The target was an HTH gntR-type domain-containing protein, or possibly one domain of it: MKINFNNRDPVYVQVIRYFKEQIAIGNLGAGQEIPSRRELASMLKINPNTAQRAYKEMEEQGLIHTERNHPSRITNDEAILGKLRSELIVEAVDSFVESIRAINVPVEEILTLVKDKYTSTEQGRMEAE

The starting nanobody, numbered sequentially rather than by an antibody scheme, was: QVQLVESGGGLAKPGGSLRLSCVATGTNLSERLVGWYRQAPGKDRELVAEINVFDITNYADSVKGRFTISRDDAKNAVYLQMSDLKSEDTAVYYCNIKTRRWVGGKQKPYYYWGQGTRVTVSS

A model of the two together, with the target as the first chain:
């Protein structure tokens, strides 16, 4: 279990992003059981209230469900699951654009830099054989 | 390149035990959804057990209480401990990683498979 927390984003946001990423790459699927809030906090060495907030927000988004006296599980709603990759991409692009908006970089220069950075990374080979 | 190598299969008597091993290269199993599947002669391949990134396990009803999946991060290995073996457990057992691949503008399930290890349970 590995999350490398940054100091720019709230921890509970990063936990939510981790779950969405794991679903998008196929490591978590519909109906799969996930840890309790306390178990997750212990695994990640984070405040239990942070884990609780992350779970509350994922439940409000319909991403997870918890029935009384049962473990929490990933939703079976394929419409929600099917959109996660595009949502993650759009969210990252929005954050990037907002962070550089005041610099007034020409769009062609932005596109070139993004292309160069993306094609030089090993991260794009998640399905390497 | 992802490679999965199963071992530990063989011949067992009913009520006996075997331990299957799956060792991976090219990927870190602690970060993957890893499963054991089996295929008996004339039947479709079926899920036996799986372990997710939280070490939470899921078992086929036919093996609950008899089989245990576990992970050894140091050896980059996943195991299937089989107990109280029955003739119905006779099959080739495959280690698997489930991922998703981008194909034709869509993301689709993709599985990495080992070569399999044969388990025979007979009196």
């Amino acid at each position: 279990m590995k999350i490398n927390f940054n100091n720019r984003d709230p921890v509970y946001v990063q936990v939510i992003r981790y779950f969405k990423e794991q679903i998008a790459i196929g490591n978590l699927g519909a109906g799969q059981e996930i840890p309790s809030r306390r178990e997750l906090a212990s695994m990640l060495k984070i405040n239990p209230n942070t884990a609780q907030r992350a779970y509350k927000e994922m439940e409000e988004q319909g991403l997870i469900h918890t029935e009384r006296n049962h473990p929490s599980r990933i939703t079976n709603d394929e419409a929600i699951l099917g959109k996660l990759r595009s949502e993650l991409i759009v969210e990252a692009v929005d954050s990037f654009v907002e962070s550089i908006r005041a610099i007034n970089v020409p769009v062609e220069e932005i596109l070139t830099l993004v292309k160069d950075k993306y094609t030089s990374t090993e991260q794009g080979r998640m399905e390497a054989e | 390149q992802v490679q999965l190598v199963e071992s530990g299969g063989g011949l067992a008597k009913p009520g006996g035990s075997l331990r299957l091993s799956c060792v991976a290269t090219g990927t870190n199993l602690s970060e993957r959804l890893v499963g054991w599947y089996r295929q008996a002669p004339g039947k479709d391949r079926e899920l036996v057990a799986e372990i997710n990134v939280f070490d939470i396990t899921n078992y086929a009803d036919s093996v609950k209480g008899r089989f245990t999946i576990s992970r050894d991060d140091a050896k980059n290995a996943v195991y299937l401990q089989m107990s109280d073996l029955k003739s119905e457990d006779t099959a080739v057992y495959y280690c698997n990683i489930k991922t998703r691949r981008w194909v034709g503008g869509k993301q689709k399930p993709y599985y990495y498979w080992g070569q399999g290890t044969r388990v025979t349970v007979s009196s």

All structures and binding effects described here were computed, and none was measured.

## Step 1: Positions 54 and 101

Changing the binder's Phe54 to Val and Arg101 to Asn greatly hurt predicted binding. Phe54, in CDR2, had packed against the target's Met1, Tyr18, Phe19, Leu28, Ile34, Pro35 and Met43, a largely hydrophobic patch that valine was probably too small to cover. Arg101, in CDR3, had formed a salt bridge with target Glu129. The variant could not be placed reliably, and the parent sequence, the best design so far, was kept.

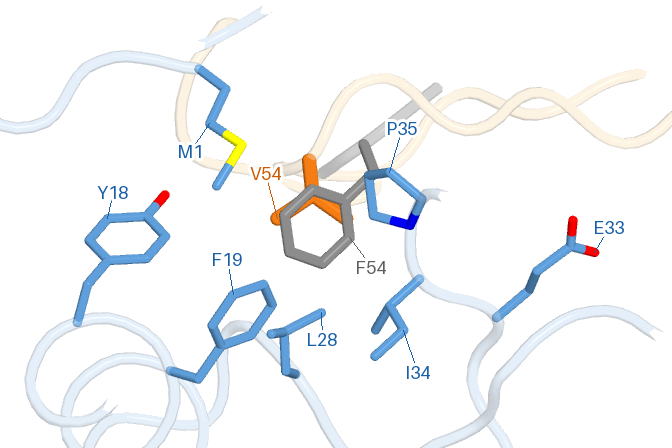
Phe54 to Val beside target Tyr18, Phe19 and Leu28, with the old side chain gray, the new one orange and target residues blue. Here and below, any dashes link polar atoms that lie close in one sampled model; only those that persist from model to model count as bonds in the text.

## Step 2: Positions 31, 50 and 101

With Glu31 to Tyr, Glu50 to Pro and Arg101 to Met, the complex was predicted to form far less readily. The backbone of Glu31, in CDR1, had hydrogen-bonded to target Asn27, and Glu50 had bonded to target Gln32. Proline may have strained CDR2, and methionine could not form the salt bridge. No dependable binding geometry emerged, and all three changes were dropped.

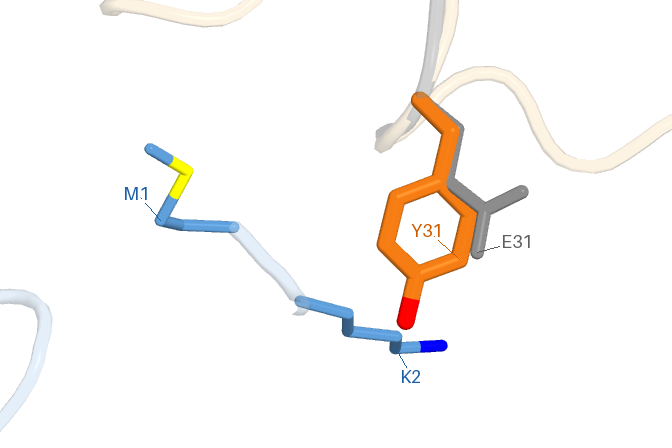
Glu31 to Tyr, laid onto the earlier design's pose, near target Met1 and Lys2.

## Step 3: Positions 30 and 54

Calculations indicated that Ser30 to Gly with Phe54 to His strongly disfavored complex formation. Ser30 had only grazed target Met1, so suspicion fell on the smaller, more polar histidine ring facing the hydrophobic patch. The variant's placement was too uncertain to confirm this, and the parent sequence stayed.

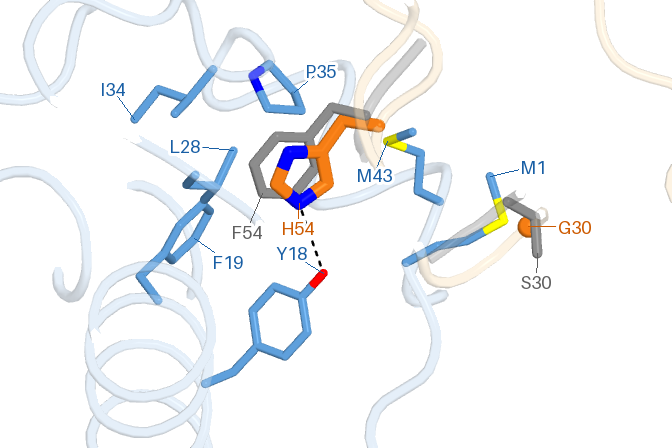
Phe54 to His and Ser30 to Gly, with target Met1, Tyr18, Phe19 and Leu28.

## Step 4: Positions 31, 100 and 112

For Glu31 to Lys, Arg100 to Lys and Tyr112 to Gln, the predicted effect on binding was about null. Positions 31 and 100 kept their backbone hydrogen bonds to target Asn27 and Ile25, respectively. Such bonds can survive a side-chain swap. Lys100 added a bond to the target's Ile23 backbone, while Gln112 lost the tyrosine's contacts with target Ala128 and Glu129. None was carried forward.

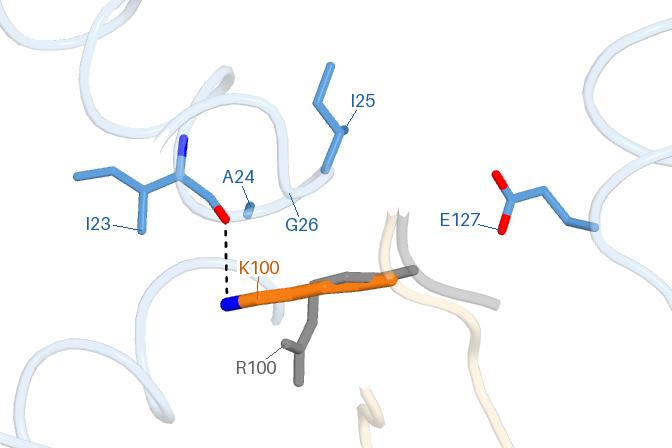
Arg100 to Lys near target Ile23, Ile25 and Gly26.

## Step 5: Positions 32 and 50

Introducing Arg32 to Tyr and Glu50 to Gln lowered predicted binding. Arg32 had only brushed target Asn27, whereas Glu50 had hydrogen-bonded to target Gln32. Glutamine can still make such a bond, though usually more weakly than a carboxylate. Without a trustworthy model of the complex, the cause remained open, and both changes were discarded.

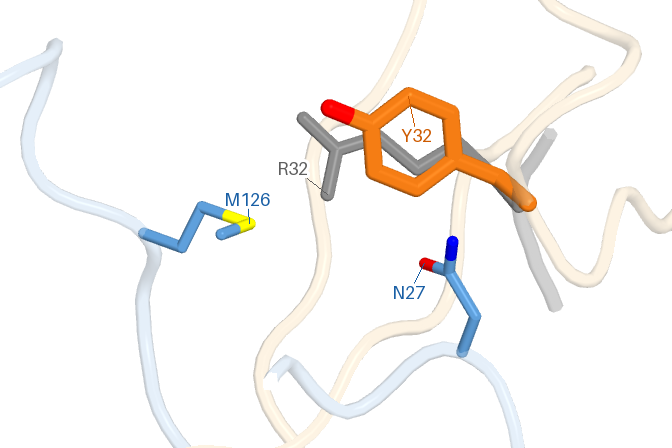
Arg32 to Tyr near target Asn27 and Met126.

## Step 6: Positions 32 and 50 again

Arg32 to His with Glu50 to Arg was modeled next, and appeared to impair binding severely. Arginine reversed the charge of the residue that had bonded to target Gln32. Again no reliable placement was found, and the parent sequence stood. All three Glu50 replacements had fared poorly, though each came with other changes.

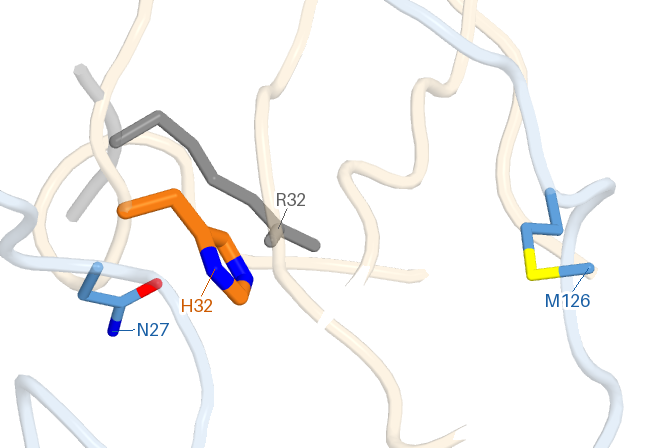
Arg32 to His near target Asn27 and Met126.

## Step 7: Positions 53 and 99

Binding was evaluated for Val53 to Gln with Thr99 to Ile, and the pair was predicted to help. Val53 had packed against target Asn27 and Leu28. Glutamine's longer, polar side chain hydrogen-bonded to the target's Asn27 backbone and Gln32. Ile99 made no lasting contact, where threonine had grazed target Ile25.

The binder also shifted. Arg32 gained a bond to target Asn27 and Arg100 reached target Leu28 and Gly29, while Glu31 and Leu33 left target Asn27 and Phe54 left target Tyr18. The gain may have reflected this whole rearrangement. Both changes entered the parent sequence.

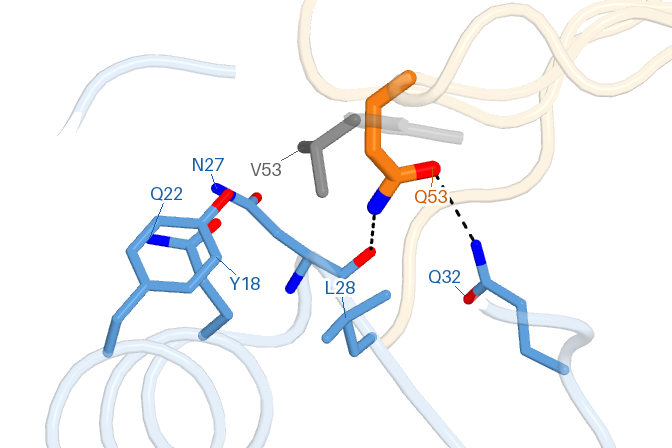
Val53 to Gln beside target Asn27, Leu28 and Gln32.

## Step 8: Positions 53 and 101

After Gln53 to Phe and Arg101 to Ile, the complex was expected to form about as readily. Phe53 traded the glutamine's hydrogen bonds for packing against target Met1, Tyr18, Gln22, Asn27 and Leu28. Ile101 lost the salt bridge to target Glu129. Either the added packing offset these losses or they mattered little. Neither change was kept.

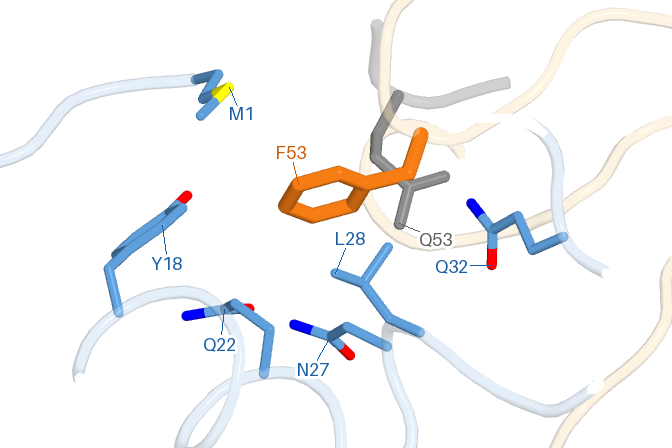
Gln53 to Phe among target Met1, Tyr18, Gln22, Asn27 and Leu28.

## Step 9: Positions 32 and 54

In the calculations, Arg32 to Trp with Phe54 to Tyr disfavored complex formation. Trp32 packed against target Gly26 and Asn27 but lost the hydrogen bond to the latter. Tyr54 gained a bond to target Tyr18 while losing contact with target Leu28 and Met43. Either trade could have been costly, and the parent sequence was retained.

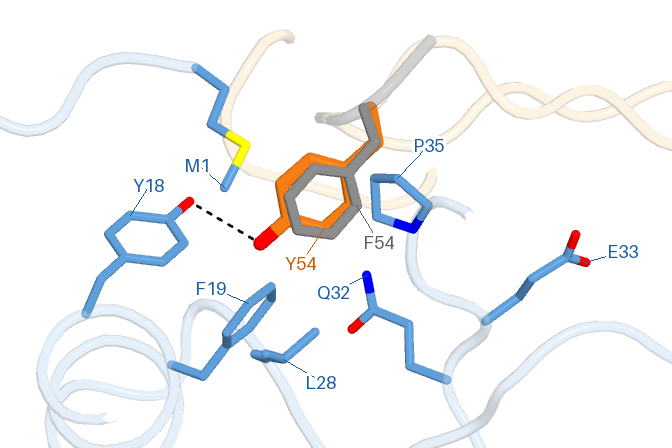
Phe54 to Tyr near target Met1, Tyr18, Leu28 and Pro35.

## Step 10: Positions 54 and 107

The computed effect of Phe54 to Trp with Gln107 to Lys on binding was strongly unfavorable. Tryptophan may have been too bulky for the hydrophobic patch. Gln107, in CDR3, had hydrogen-bonded to the backbone of target Ile23 and Leu28, and lysine lacks its amide's ability to both donate and accept. The variant had no convincing binding position and was set aside.

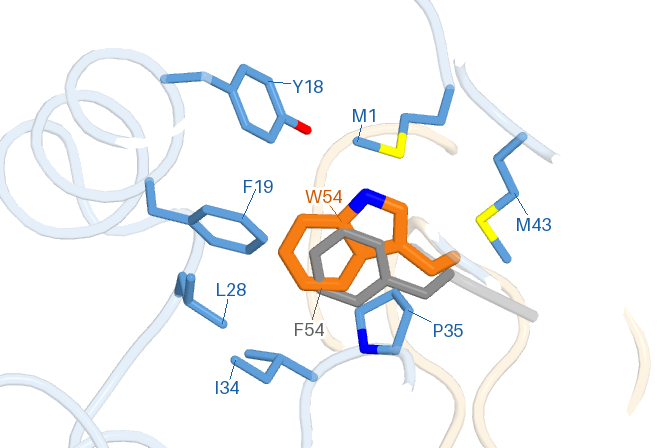
Phe54 to Trp beside target Phe19, Leu28, Ile34 and Met43.

## Step 11: Positions 26 and 112

Introducing Gly26 to Phe and Tyr112 to Arg in the binder left predicted binding roughly intact. Neither old residue had a persistent contact in this parent sequence, and the new ones only skimmed target Ala128 and Glu129, respectively. Trp102 lost a bond to the target's Ile23 backbone without an evident net cost. The changes were not adopted.

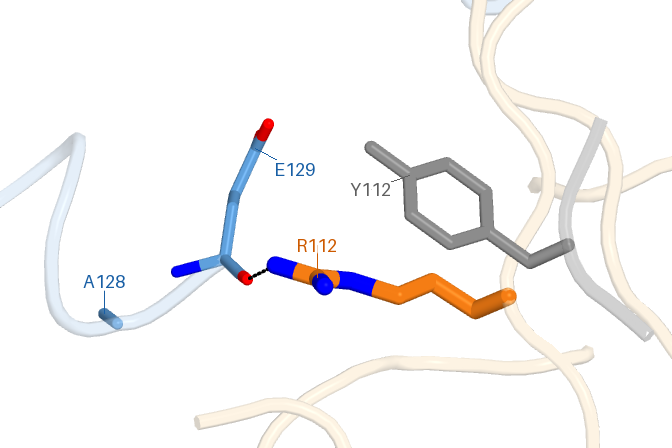
Tyr112 to Arg near target Ala128 and Glu129.

## Step 12: Positions 53 and 101 again

When modeled, Gln53 to His with Arg101 to Gly appeared to impair binding greatly. His53 bonded to target Tyr18 and packed against target Asn27 and Leu28, replacing the glutamine's two bonds. The binder shifted, and Phe54 regained target Tyr18 but lost target Met43. Gly101 gave up the salt bridge, but so had Ile101 in step 8, so histidine's fit or glycine's flexibility seemed likelier causes. The parent sequence stayed.

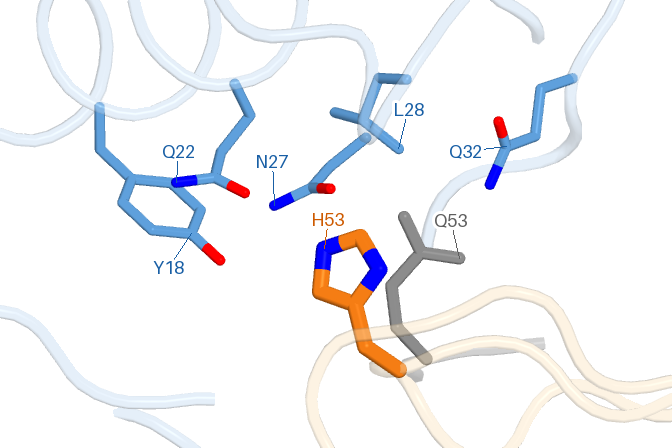
Gln53 to His beside target Tyr18, Asn27 and Leu28.

## Step 13: Positions 54, 100 and 112

Together, Phe54 to Tyr, Arg100 to Ile and Tyr112 to His neither helped nor hurt predicted binding appreciably. Tyr54 again bonded to target Tyr18 and lost target Met43, but kept target Leu28. Ile100 retained only target Gly26, giving up the target's Leu28, Gly29 and Gln32, and His112 stayed out of contact. Gln107 gained a bond to the target's Ala30 backbone. Tyr54 thus looked tolerable, hinting that Trp32 had contributed to the loss in step 9. Nothing was carried forward.

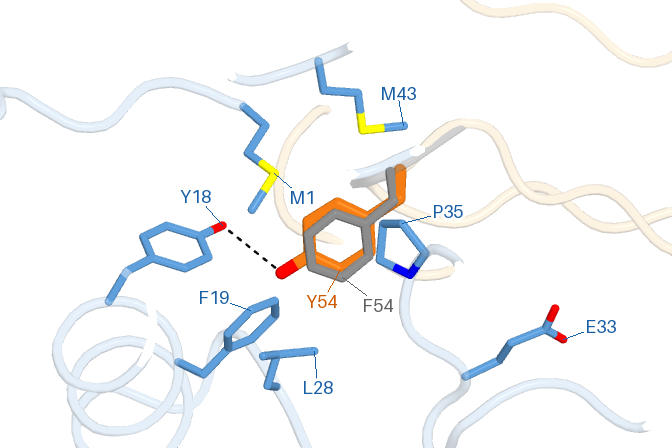
Phe54 to Tyr near target Tyr18, Leu28 and Met43.

## Step 14: Positions 26 and 112 again

With the binder's Gly26 to Ala and Tyr112 to Phe, the complex was predicted to form about as readily. Ala26, like glycine, made no regular contact. Phe112 picked up packing against target Met126, near the chain's end, with no apparent benefit. The parent sequence was unchanged.

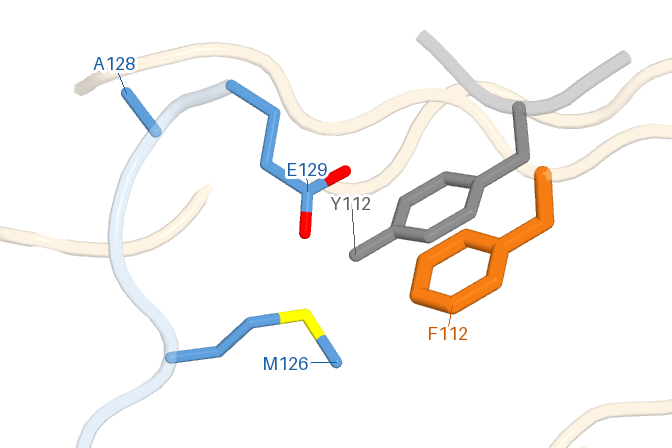
Tyr112 to Phe near target Met126, Ala128 and Glu129.

## Step 15: Positions 32 and 55

Calculations indicated that Arg32 to Lys with Asp55 to Glu favored complex formation. Lys32 only brushed target Asn27, to which arginine had bonded, and neither residue at 55 held a contact. The benefit was probably indirect: neighboring Glu31 now packed against target Met1 and hydrogen-bonded to the target's Tyr18 and Lys2 backbone. Arg101 lost its salt bridge and Trp102 its bond to target Ile23. Both changes joined the parent sequence.

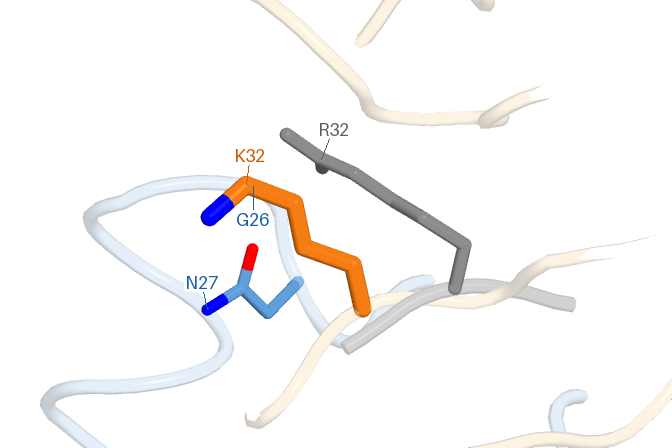
Arg32 to Lys beside target Gly26 and Asn27.

## Step 16: Positions 109, 111 and 112

For Pro109 to Gly, Tyr111 to Asp and Tyr112 to Val, the predicted effect on binding was unfavorable. None of these CDR3 positions held the target before or after. However, the binder shifted and Glu31 lost its three new contacts, although Lys32 and Trp102 gained bonds to target Asn27 and Ile23, respectively. The proline and aromatic rings may have been supporting the loop's shape. The changes were dropped.

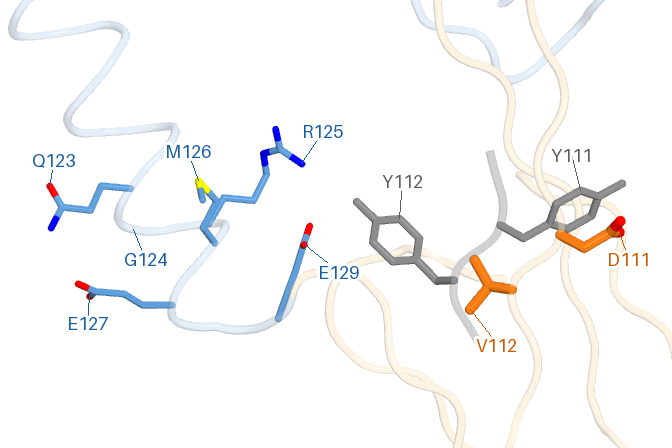
Tyr112 to Val and Tyr111 to Asp near target Met126, Glu127 and Glu129.

## Step 17: Positions 28, 100 and 108

Introducing Asn28 to Thr, Arg100 to Tyr and Lys108 to Glu raised predicted binding. Tyr100 kept the backbone bond to target Gly26 and the packing against target Gly26, Leu28 and Gly29, and now lay against target Gln32 instead of bonding to it. A flat ring plausibly suited this glycine-rich loop. Positions 28 and 108 remained out of contact, but Lys106 gained a salt bridge with target Glu78, while Glu31 left target Gln22. The credit could not be divided, and all three changes entered the parent sequence.

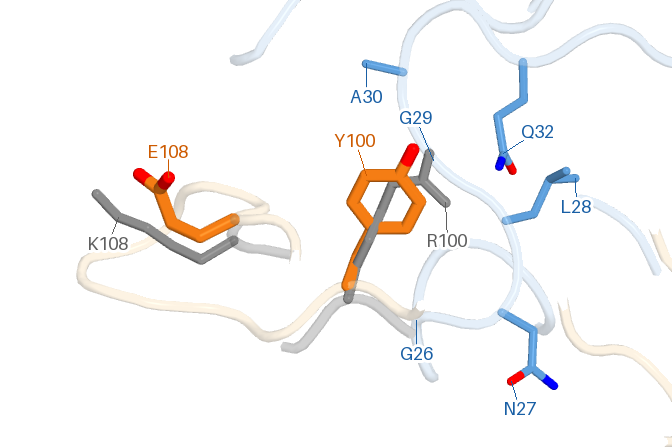
Arg100 to Tyr and Lys108 to Glu, with target Gly26, Leu28, Gly29 and Gln32.

## Step 18: Positions 56 and 100

Modeling Ile56 to Tyr with Tyr100 to Asp suggested impaired binding. Tyr56 bonded to target Glu39 and still touched target Glu33, but lost the isoleucine's packing against target Ile34 and Pro35. Asp100 kept the backbone bond yet packed only against target Gly29. Asn52 lost its bond to target Glu33, and Phe54 left target Tyr18 and Phe19. New polar contacts, including Gln53's to target Asn27 and Gln32, apparently did not repay these losses. The parent sequence was kept.

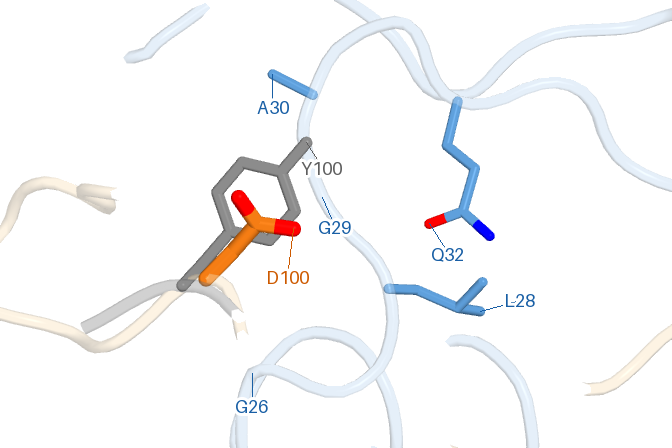
Tyr100 to Asp beside target Gly26, Leu28, Gly29 and Gln32.

## The resulting design

The best design combined the changes from steps 7, 15 and 17. It had a confidently modeled interface and was predicted to bind far better than the start.

Its sequence was: QVQLVESGGGLAKPGGSLRLSCVATGTTLSEKLVGWYRQAPGKDRELVAEINQFEITNYADSVKGRFTISRDDAKNAVYLQMSDLKSEDTAVYYCNIKIYRWVGGKQEPYYYWGQGTRVTVSS

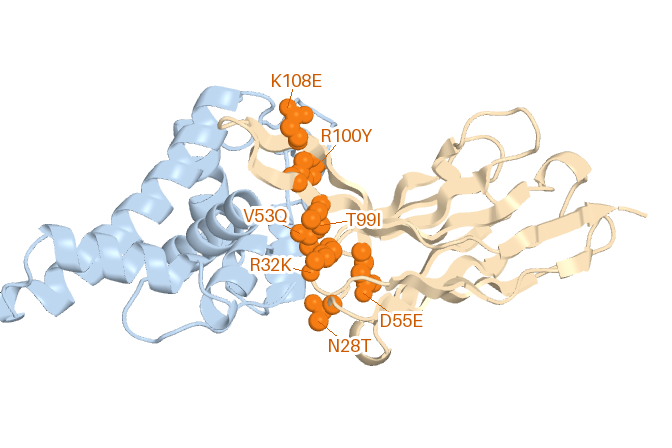
The final complex, with the target pale blue, the binder pale orange and side chains differing from the start as orange spheres.

## What the target wanted

The predictions favored hydrophobic cover from CDR2, with Phe54 on the patch around target Phe19, Leu28 and Ile34, and Ile56 against target Ile34 and Pro35. In CDR3, they favored the ring of Tyr100 along the target's Gly26 to Gln32 loop. Trp102, never varied, lay against target Ile23, Ala24, Leu81, Gly82 and Arg85.

Polar contacts completed the modeled interface. The acidic Glu31 bonded to target Lys2 and Tyr18, and the basic Lys106 paired with target Glu78. The amide of Gln107 reached the backbone of target Ile23, Leu28 and Ala30, and Asn52 that of target Glu33. Gln53 ended with a backbone bond to target Met1.

Since changes always came in groups, the cautions were inferences. The predictions argued against Val, His or Trp at 54, rings at 32, replacing Glu50 or Gln107, pairing Tyr56 with Asp100, and stripping CDR3 of its proline and neighboring tyrosines together. Contacts with the target's tail, from Met126 to Glu129, appeared to offer little.